A minibinder on the surface of an Actinomycetes metallopeptidase

The binder covered a patch of short strands and neighbouring loops on a metallopeptidase from Actinomycetes, whose sequence here may be a single domain. The strands offered aromatic and small side chains, and several lysines and arginines lay around them. Every structure and binding outcome below was computed, and none was measured.

Target sequence: MGFSALEMWSTELGITVSVAPEPQNSDYESGLAQVEGHEWHVRTGRNTPSKPGAFVAFWQRGVGGQTQPFSDDGMNAGLLVFVRNDVRRGLFRFSAGHLAELGITAADGQPGKRGFRVYPSWCEGLNSQARAMQRAQSSAFEEY

Starting binder, 93 residues: MSEEEKARQVEEFLKRYGKKRTFRALREIARRVGGEKGRRLEKLIEKVEEDPSNAREFIRFLRESGLKEKFREYYEEGDDDVFSVMVLLMQLA

Computed backbone of the complex, before any changes:
Amino acid sequence: MGFSALEMWSTELGITVSVAPEPQNSDYESGLAQVEGHEWHVRTGRNTPSKPGAFVAFWQRGVGGQTQPFSDDGMNAGLLVFVRNDVRRGLFRFSAGHLAELGITAADGQPGKRGFRVYPSWCEGLNSQARAMQRAQSSAFEEY
Amino acid sequence: MSEEEKARQVEEFLKRYGKKRTFRALREIARRVGGEKGRRLEKLIEKVEEDPSNAREFIRFLRESGLKEKFREYYEEGDDDVFSVMVLLMQLA
Repeated sequence: MGFSALEMWSTELGITVSVAPEPQNSDYESGLAQVEGHEWHVRTGRNTPSKPGAFVAFWQRGVGGQTQPFSDDGMNAGLLVFVRNDVRRGLFRFSAGHLAELGITAADGQPGKRGFRVYPSWCEGLNSQARAMQRAQSSAFEEY
Repeated sequence: MSEEEKARQVEEFLKRYGKKRTFRALREIARRVGGEKGRRLEKLIEKVEEDPSNAREFIRFLRESGLKEKFREYYEEGDDDVFSVMVLLMQLA
């Protein structure tokens, strides 16, 4: 399994990264990367024909083998999500705090999620729920 | 993983994720499955909602149904709740 988006991004920025594959979510180029001294989960979002934006799986196995979200209290720097369309590329840098705000990681009173959609700035014509989510994610998003 | 362990996972999932969210997503999944297997899912979902001890019958159906590949085909098309529940179903099947 390759990490073509991470490699392209790091080359363009002129930085050295290292990455190890994660055992789950491999359809999304799942990994654990060292980027500038910090450890990040990495995913590449998958564009889907029936819905705008890109889908990301983000879940793990617990000690009993059960599927579960990632926990807020065990999160390092956060999650990098690479996205693209035919002509543009982007990156979401979700800090651990941002993931918690979005309800993605599990915490007291918050069950967490096993996957979610991301909405890059180039997504247009979104319904109100998706546009609200796009705004909630926008501070993490950069084109490169 | 034993049937008993899977039943405990269903109960824990309902507790943490919430009954309302889970059963809404399960019903959407049953509707997408359709046909005889979809109708069986709808009835089993109702039984689990009425009494969580019926989870064993639900899990047994999932294992015998051959639906695991169908769940894999559809999981990106639902909302976040549908996806979370499909990840659980793929584990149980």

The binder's sixth helix laid Phe83 and Val87 on the patch formed by target Phe55, Ala57, Trp59, Thr67 and Arg114. Binder Glu76 and Asp80 paired with target Arg46 and Lys113, respectively, while the first helix reached target Pro111 and Arg114. Each mutant was built from, and compared with, the best design at that point, called the current lead. Swaps always refer to binder positions.

The first mutant carried S84Q. In the sixth helix, Ser84 had rested against target Arg114 and hydrogen-bonded to its backbone. The swap was predicted to impair binding severely and was dropped. The binder could no longer be placed reliably, so the contacts of Gln84 were unknown. Glutamine may have been too long for a position so near the target's main chain.

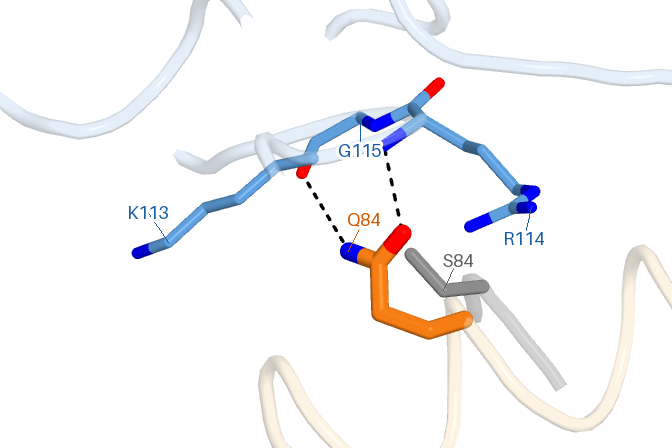
S84Q is shown beside target Lys113, Arg114 and Gly115, with the old side chain gray, the new one orange and target residues blue. Here and below, any dashes link polar atoms that lie close in one sampled model; only those that persist from model to model count as bonds in the text.

E77D, G78E and V87G came together. Glu77, at the end of the fifth helix, and Gly78, in the following loop, had made backbone hydrogen bonds to target Lys51, while Val87 had touched target Trp59, Thr67 and Arg114. This mutant was expected to be a much weaker binder, and the starting design stayed. No dependable arrangement emerged. Glycine at 87 removed a nonpolar side chain and is a poor helix former, but the other swaps could also have disturbed the turn between the helices.

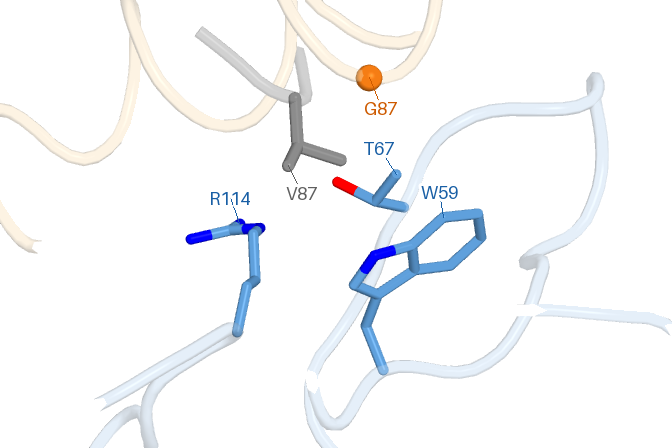
V87G is shown with target Trp59, Thr67 and Arg114.

F13Y added a hydroxyl to a ring in the first helix that had leaned against target Arg114. It was predicted to be helpful, and the mutant became the current lead. Tyr13 kept that contact. Binder Arg16 now met target Pro111 and hydrogen-bonded to its backbone, and binder Tyr17 bonded to the backbone of target Gly112, although the Ser84 hydrogen bond was lost. The hydroxyl had no evident partner, so it may have acted indirectly, settling the helix against this loop.

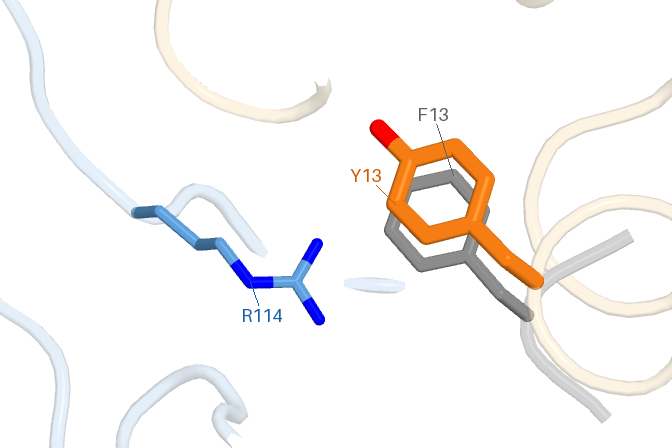
F13Y is shown next to target Arg114.

The next mutant combined E76I, D80I and F83Y. Glu76, in the fifth helix, had formed a salt bridge with target Arg46, hydrogen-bonded to Tyr28 and Arg117, and touched Thr48 and Phe55. Asp80 had paired with target Lys113, and Phe83 had nestled among target Phe55, Ala57, Trp59, Arg114 and Gly115. The set was predicted to destabilize the complex greatly and was discarded. Its position on the target was uncertain. Isoleucine cannot form salt bridges, and a hydroxyl at 83 might have been buried without a partner, but these costs could not be separated.

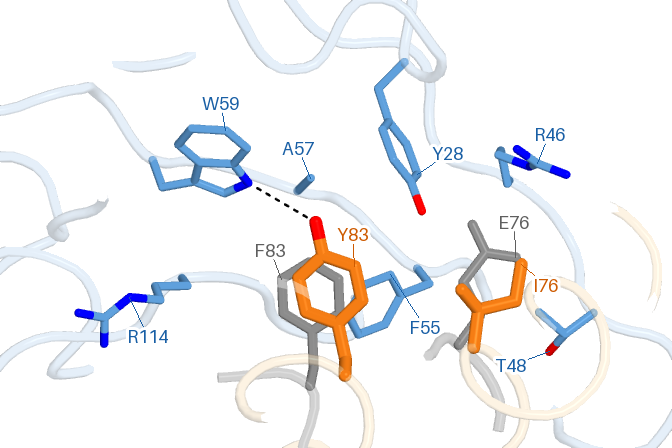
F83Y and E76I are shown with target Tyr28, Arg46, Thr48, Phe55, Ala57, Trp59 and Arg114.

R16E, D79E and D80E followed. Arg16 had contacted target Pro111 and its backbone, Asp79 in the loop had only grazed target Lys51, and Asp80 had held the salt bridge to target Lys113. This mutant was expected to be a stronger binder and took over as the current lead. Glu80 kept the salt bridge while reaching target Phe116 and the backbone of Arg117. Glu16 and Glu79 made only faint contact. Binder Tyr17 gained a hydrogen bond to target Arg114, whereas binder Gln9 and Glu76 lost some contacts. Glutamate's extra reach at 80 was a plausible contributor, as was more negative charge facing a basic surface, though no swap was tested alone.

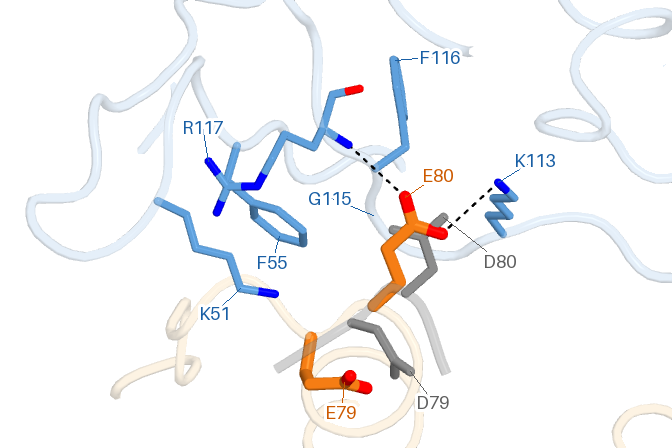
D80E and D79E are shown with target Lys51, Phe55, Lys113, Gly115, Phe116 and Arg117.

Y13F then removed the hydroxyl from Tyr13, whose side chain still lay against target Arg114. The reversal was predicted to be very harmful, so tyrosine stayed. Phe13 touched the same arginine, but binder Tyr17 lost its hold on target Pro111, Gly112 and Arg114, despite gains at binder Gln9, Glu76 and Glu80. Single swaps in both directions now favored tyrosine, apparently through the way it positioned its neighbours.

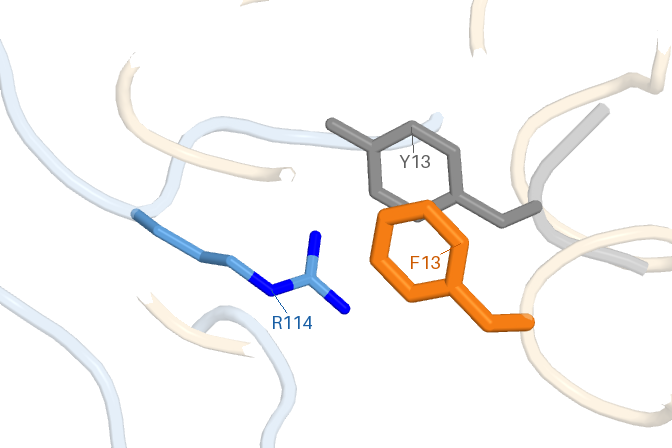
Y13F is shown next to target Arg114.

Another mutant joined E79L, V87T and Q91L. Glu79 had brushed target Lys51, Val87 had sat against target Trp59, Thr67 and Arg114, and Gln91, further along the sixth helix, had met target Gln66 and Thr67. Together the swaps were predicted to impair binding sharply, and none was kept. The model gave no trustworthy placement. Threonine resembles valine in shape but brings a hydroxyl to a largely nonpolar contact, while the leucines removed polar groups near polar partners. Any of these could have mattered.

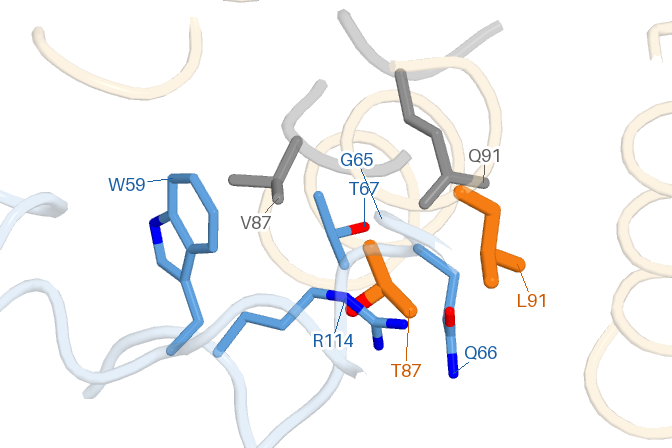
V87T and Q91L, laid onto the earlier design's pose, are shown with target Trp59, Gly65, Gln66, Thr67 and Arg114.

Q9E, E16F and Q91T altered the edges of the interface. In the first helix, Gln9 and Glu16 had just skimmed target Gln66 and Pro111, respectively, while Gln91 had rested on target Gln66 and Thr67. The mutant was expected to be a far weaker binder and was set aside. Glu9 and Phe16 actually made closer contact with their partners, and binder Glu79 gained a salt bridge to target Lys51. The shorter Thr91, however, only brushed target Arg61, Gly65, Gln66 and Thr67. Lost reach at 91 might have contributed, but the contacts did not readily explain so large a drop.

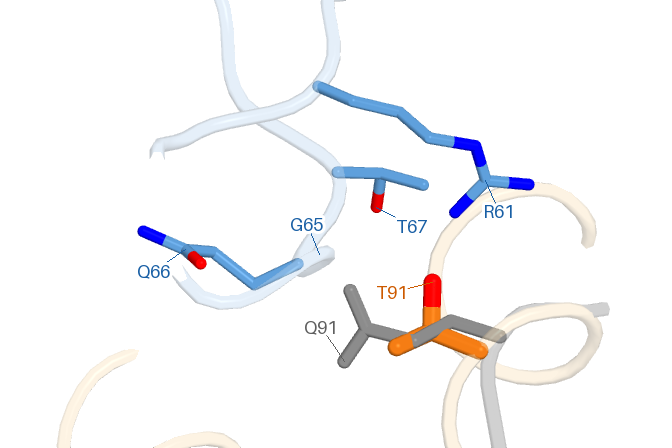
Q91T is shown with target Arg61, Gly65, Gln66 and Thr67.

V87P changed only the valine that faced target Trp59, Thr67 and Arg114. It was predicted to destabilize the complex substantially, and valine was retained. Pro87 touched the same residues, yet the binder shifted. Binder Tyr75 moved onto target Phe55 and Ala57, binder Arg72 came near the like-charged target Arg46, and binder Tyr17 and Glu80 lost contacts. Proline lacks the backbone NH that a helix needs, so it probably distorted this one.

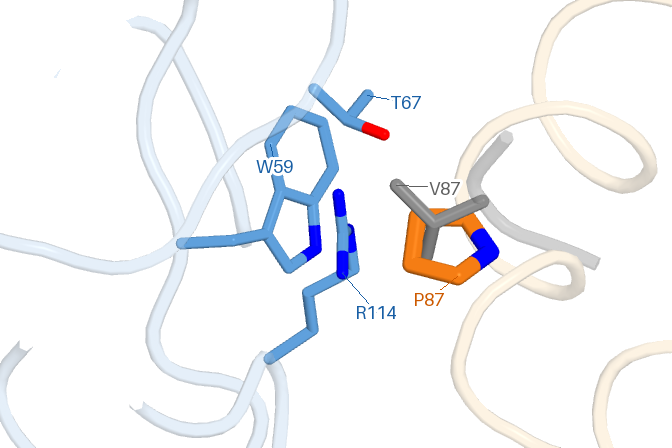
V87P is shown with target Trp59, Thr67 and Arg114.

Y13I, E76V and E80R were tried as a group. Tyr13 had touched target Arg114, Glu76 had paired with target Arg46, and Glu80 had engaged target Lys113, Phe116 and the Arg117 backbone. The combination was predicted to be strongly harmful and was rejected. No reliable complex was modelled. A likely reason was that both acids vanished and a positive charge arrived beside the target's lysine, although the loss of tyrosine could also have counted.

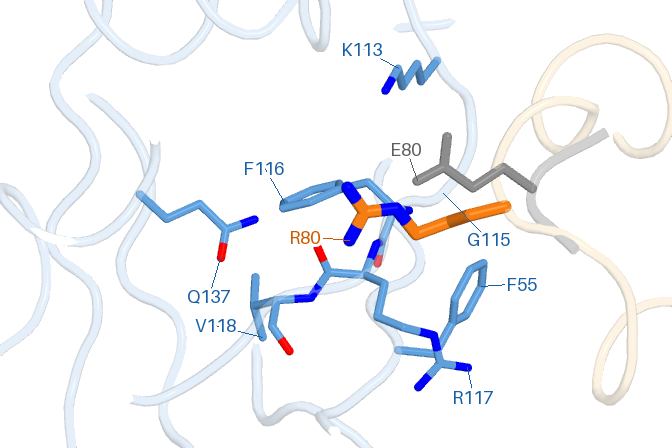
E80R, laid onto the earlier design's pose, is shown with target Phe55, Lys113, Gly115, Phe116, Arg117, Val118 and Gln137.

E16W, E77Y and L88Q replaced residues that had made only glancing contact, with target Pro111, Lys51 and Thr67, respectively. This mutant was expected to be a much weaker binder, leaving the current lead unchanged. Its docking was uncertain, and the old contacts offered little explanation. Trading acids for bulky rings may have reduced attraction to the basic surface, or Leu88 may have supported the binder's own fold.

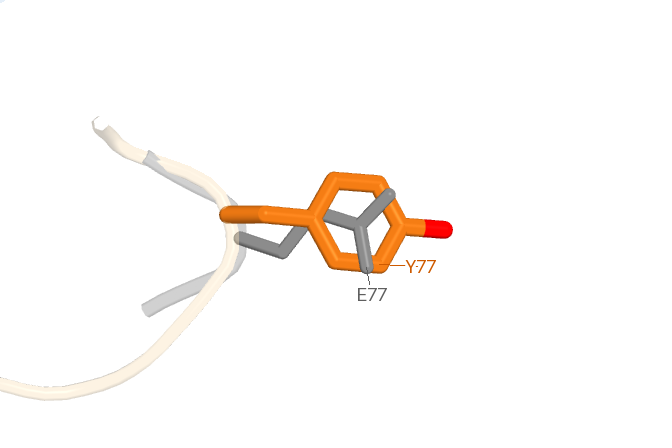
E77Y is shown with no target residue close enough to draw.

A7K, K20R and L92F fell in the first, second and sixth helices, at positions with no consistent contact with the target. They were predicted to improve binding, and the mutant became the current lead. The new side chains also stayed clear of the target. Elsewhere, binder Met1 met target Gly65, Gln9 hydrogen-bonded to the backbone of target Thr67, and Arg72 reached target Asp27. Binder Tyr13 left target Arg114, and Tyr17 left target Pro111 and Gly112. The benefit was presumably indirect, perhaps through helix packing, and could not be assigned to one swap.

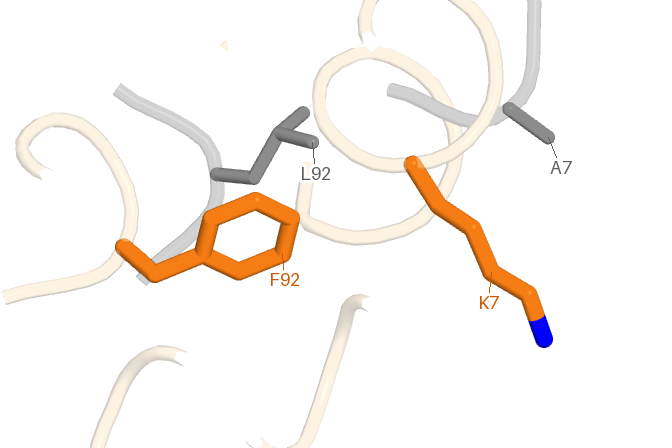
A7K and L92F are shown with no target residue close enough to draw.

S84D revisited a serine that by now only grazed target Arg114. The swap was predicted to be harmless but offered no clear gain, so it was not kept. Asp84 lay against that arginine, formed a salt bridge with it and hydrogen-bonded to its backbone. The cost of taking a charge out of water may have offset these bonds. Together with the earlier glutamine result, this suggested room for a short side chain, although the backgrounds differed.

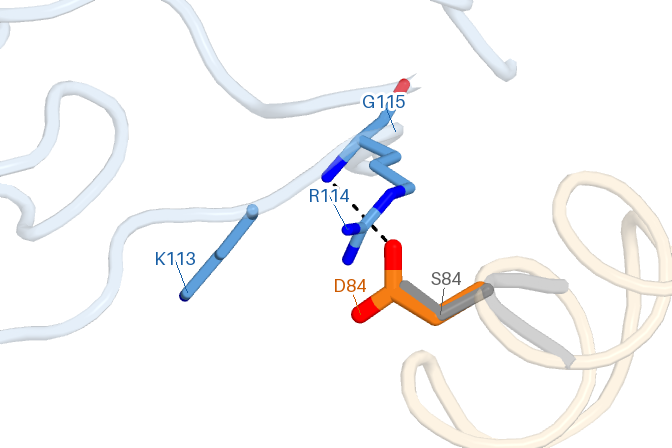
S84D is shown with target Lys113, Arg114 and Gly115.

Q9L and E16R were then combined with S84D. Gln9 had bonded to the backbone of target Thr67, Glu16 had made no lasting contact, and Ser84 had brushed target Arg114. Binding was predicted to be about unchanged, and the current lead stood. Leu9 gave up the hydrogen bond and leaned on target Gln66, Arg16 touched target Pro111, and Asp84 repeated its bonds to target Arg114. Binder Gln91 also gained a hydrogen bond to target Thr67. These exchanges seemed either minor or mutually cancelling.

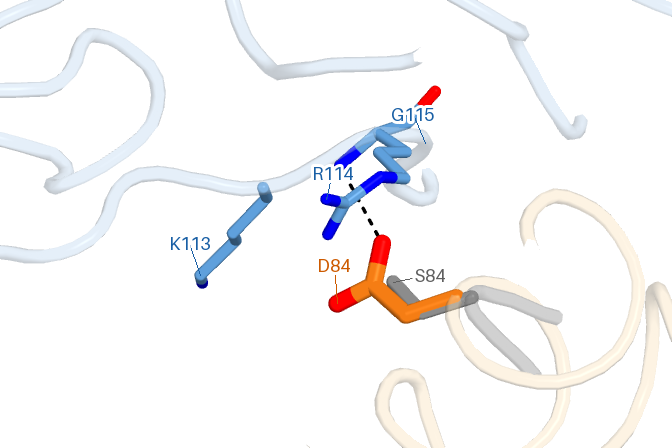
S84D, from the mutant also carrying Q9L and E16R, is shown with target Lys113, Arg114 and Gly115.

R32K shortened a basic residue in the second helix that had scarcely reached target Ser50. It was predicted neither to stabilize nor to destabilize the complex and was not adopted. Lys32 made no persistent contact, while binder Ser84 settled against target Arg114. Preserving the charge at so peripheral a site probably changed little.

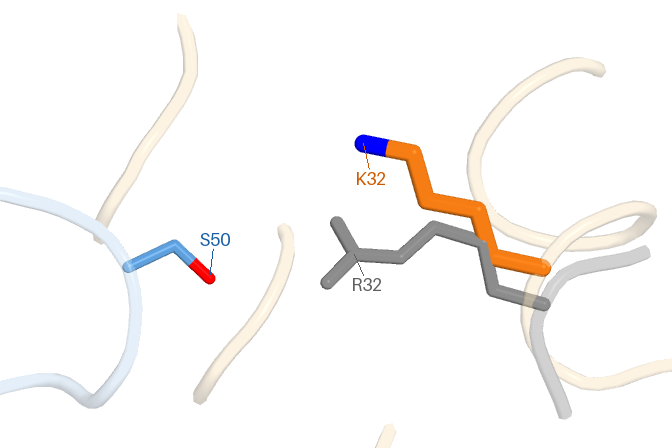
R32K is shown near target Ser50.

E16R, A25S and S84D made up another mutant. Neither Glu16 nor Ala25, in the second helix, had held the target, and Ser84 had touched target Arg114 only lightly. It was expected to be about as strong a binder as the current lead, which remained in place. Arg16 met target Pro111, Ser25 stayed out of the interface, and Asp84 again bonded to target Arg114. Once more, added contacts brought no predicted advantage.

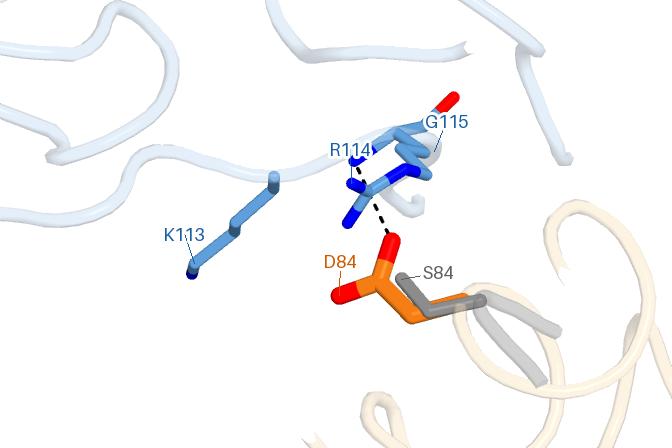
S84D, from the mutant also carrying E16R and A25S, is shown with target Lys113, Arg114 and Gly115.

The best design overall was therefore the one that gained A7K, K20R and L92F on top of F13Y, R16E, D79E and D80E. It was expected to be a far stronger binder than the starting design, and its interface was modelled with confidence.

Final sequence: MSEEEKKRQVEEYLKEYGKRRTFRALREIARRVGGEKGRRLEKLIEKVEEDPSNAREFIRFLRESGLKEKFREYYEEGEEDVFSVMVLLMQFA

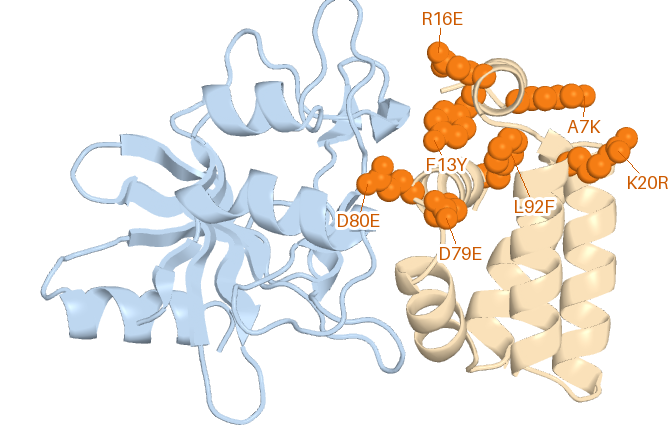
The whole final complex is shown with the target pale blue, the binder pale orange and side chains that differ from the start as orange spheres.

The predictions favored a nonpolar centre on an unbroken helix, with binder Phe83 over target Phe55 and Ala57, and Val87 against target Trp59, Thr67 and Arg114. Around it they favored acids facing basic residues, with binder Glu76 at target Arg46 and Glu80 at target Lys113. Binder Glu77 hydrogen-bonded to the target's Thr48, Ser50 and Lys51 loop, and Gln91 to the backbone of target Thr67. Much of the support for these choices came from grouped swaps. Single swaps argued for tyrosine over phenylalanine at binder position 13, although its direct contact later faded, and for a short serine or aspartate at 84. The clearest things to avoid were proline at 87 and glutamine at 84, followed less certainly by removing the acids at 76 and 80 or putting glycine or threonine at 87. Extra contacts at the rim did not ensure better predicted binding, while changes away from the interface could improve it.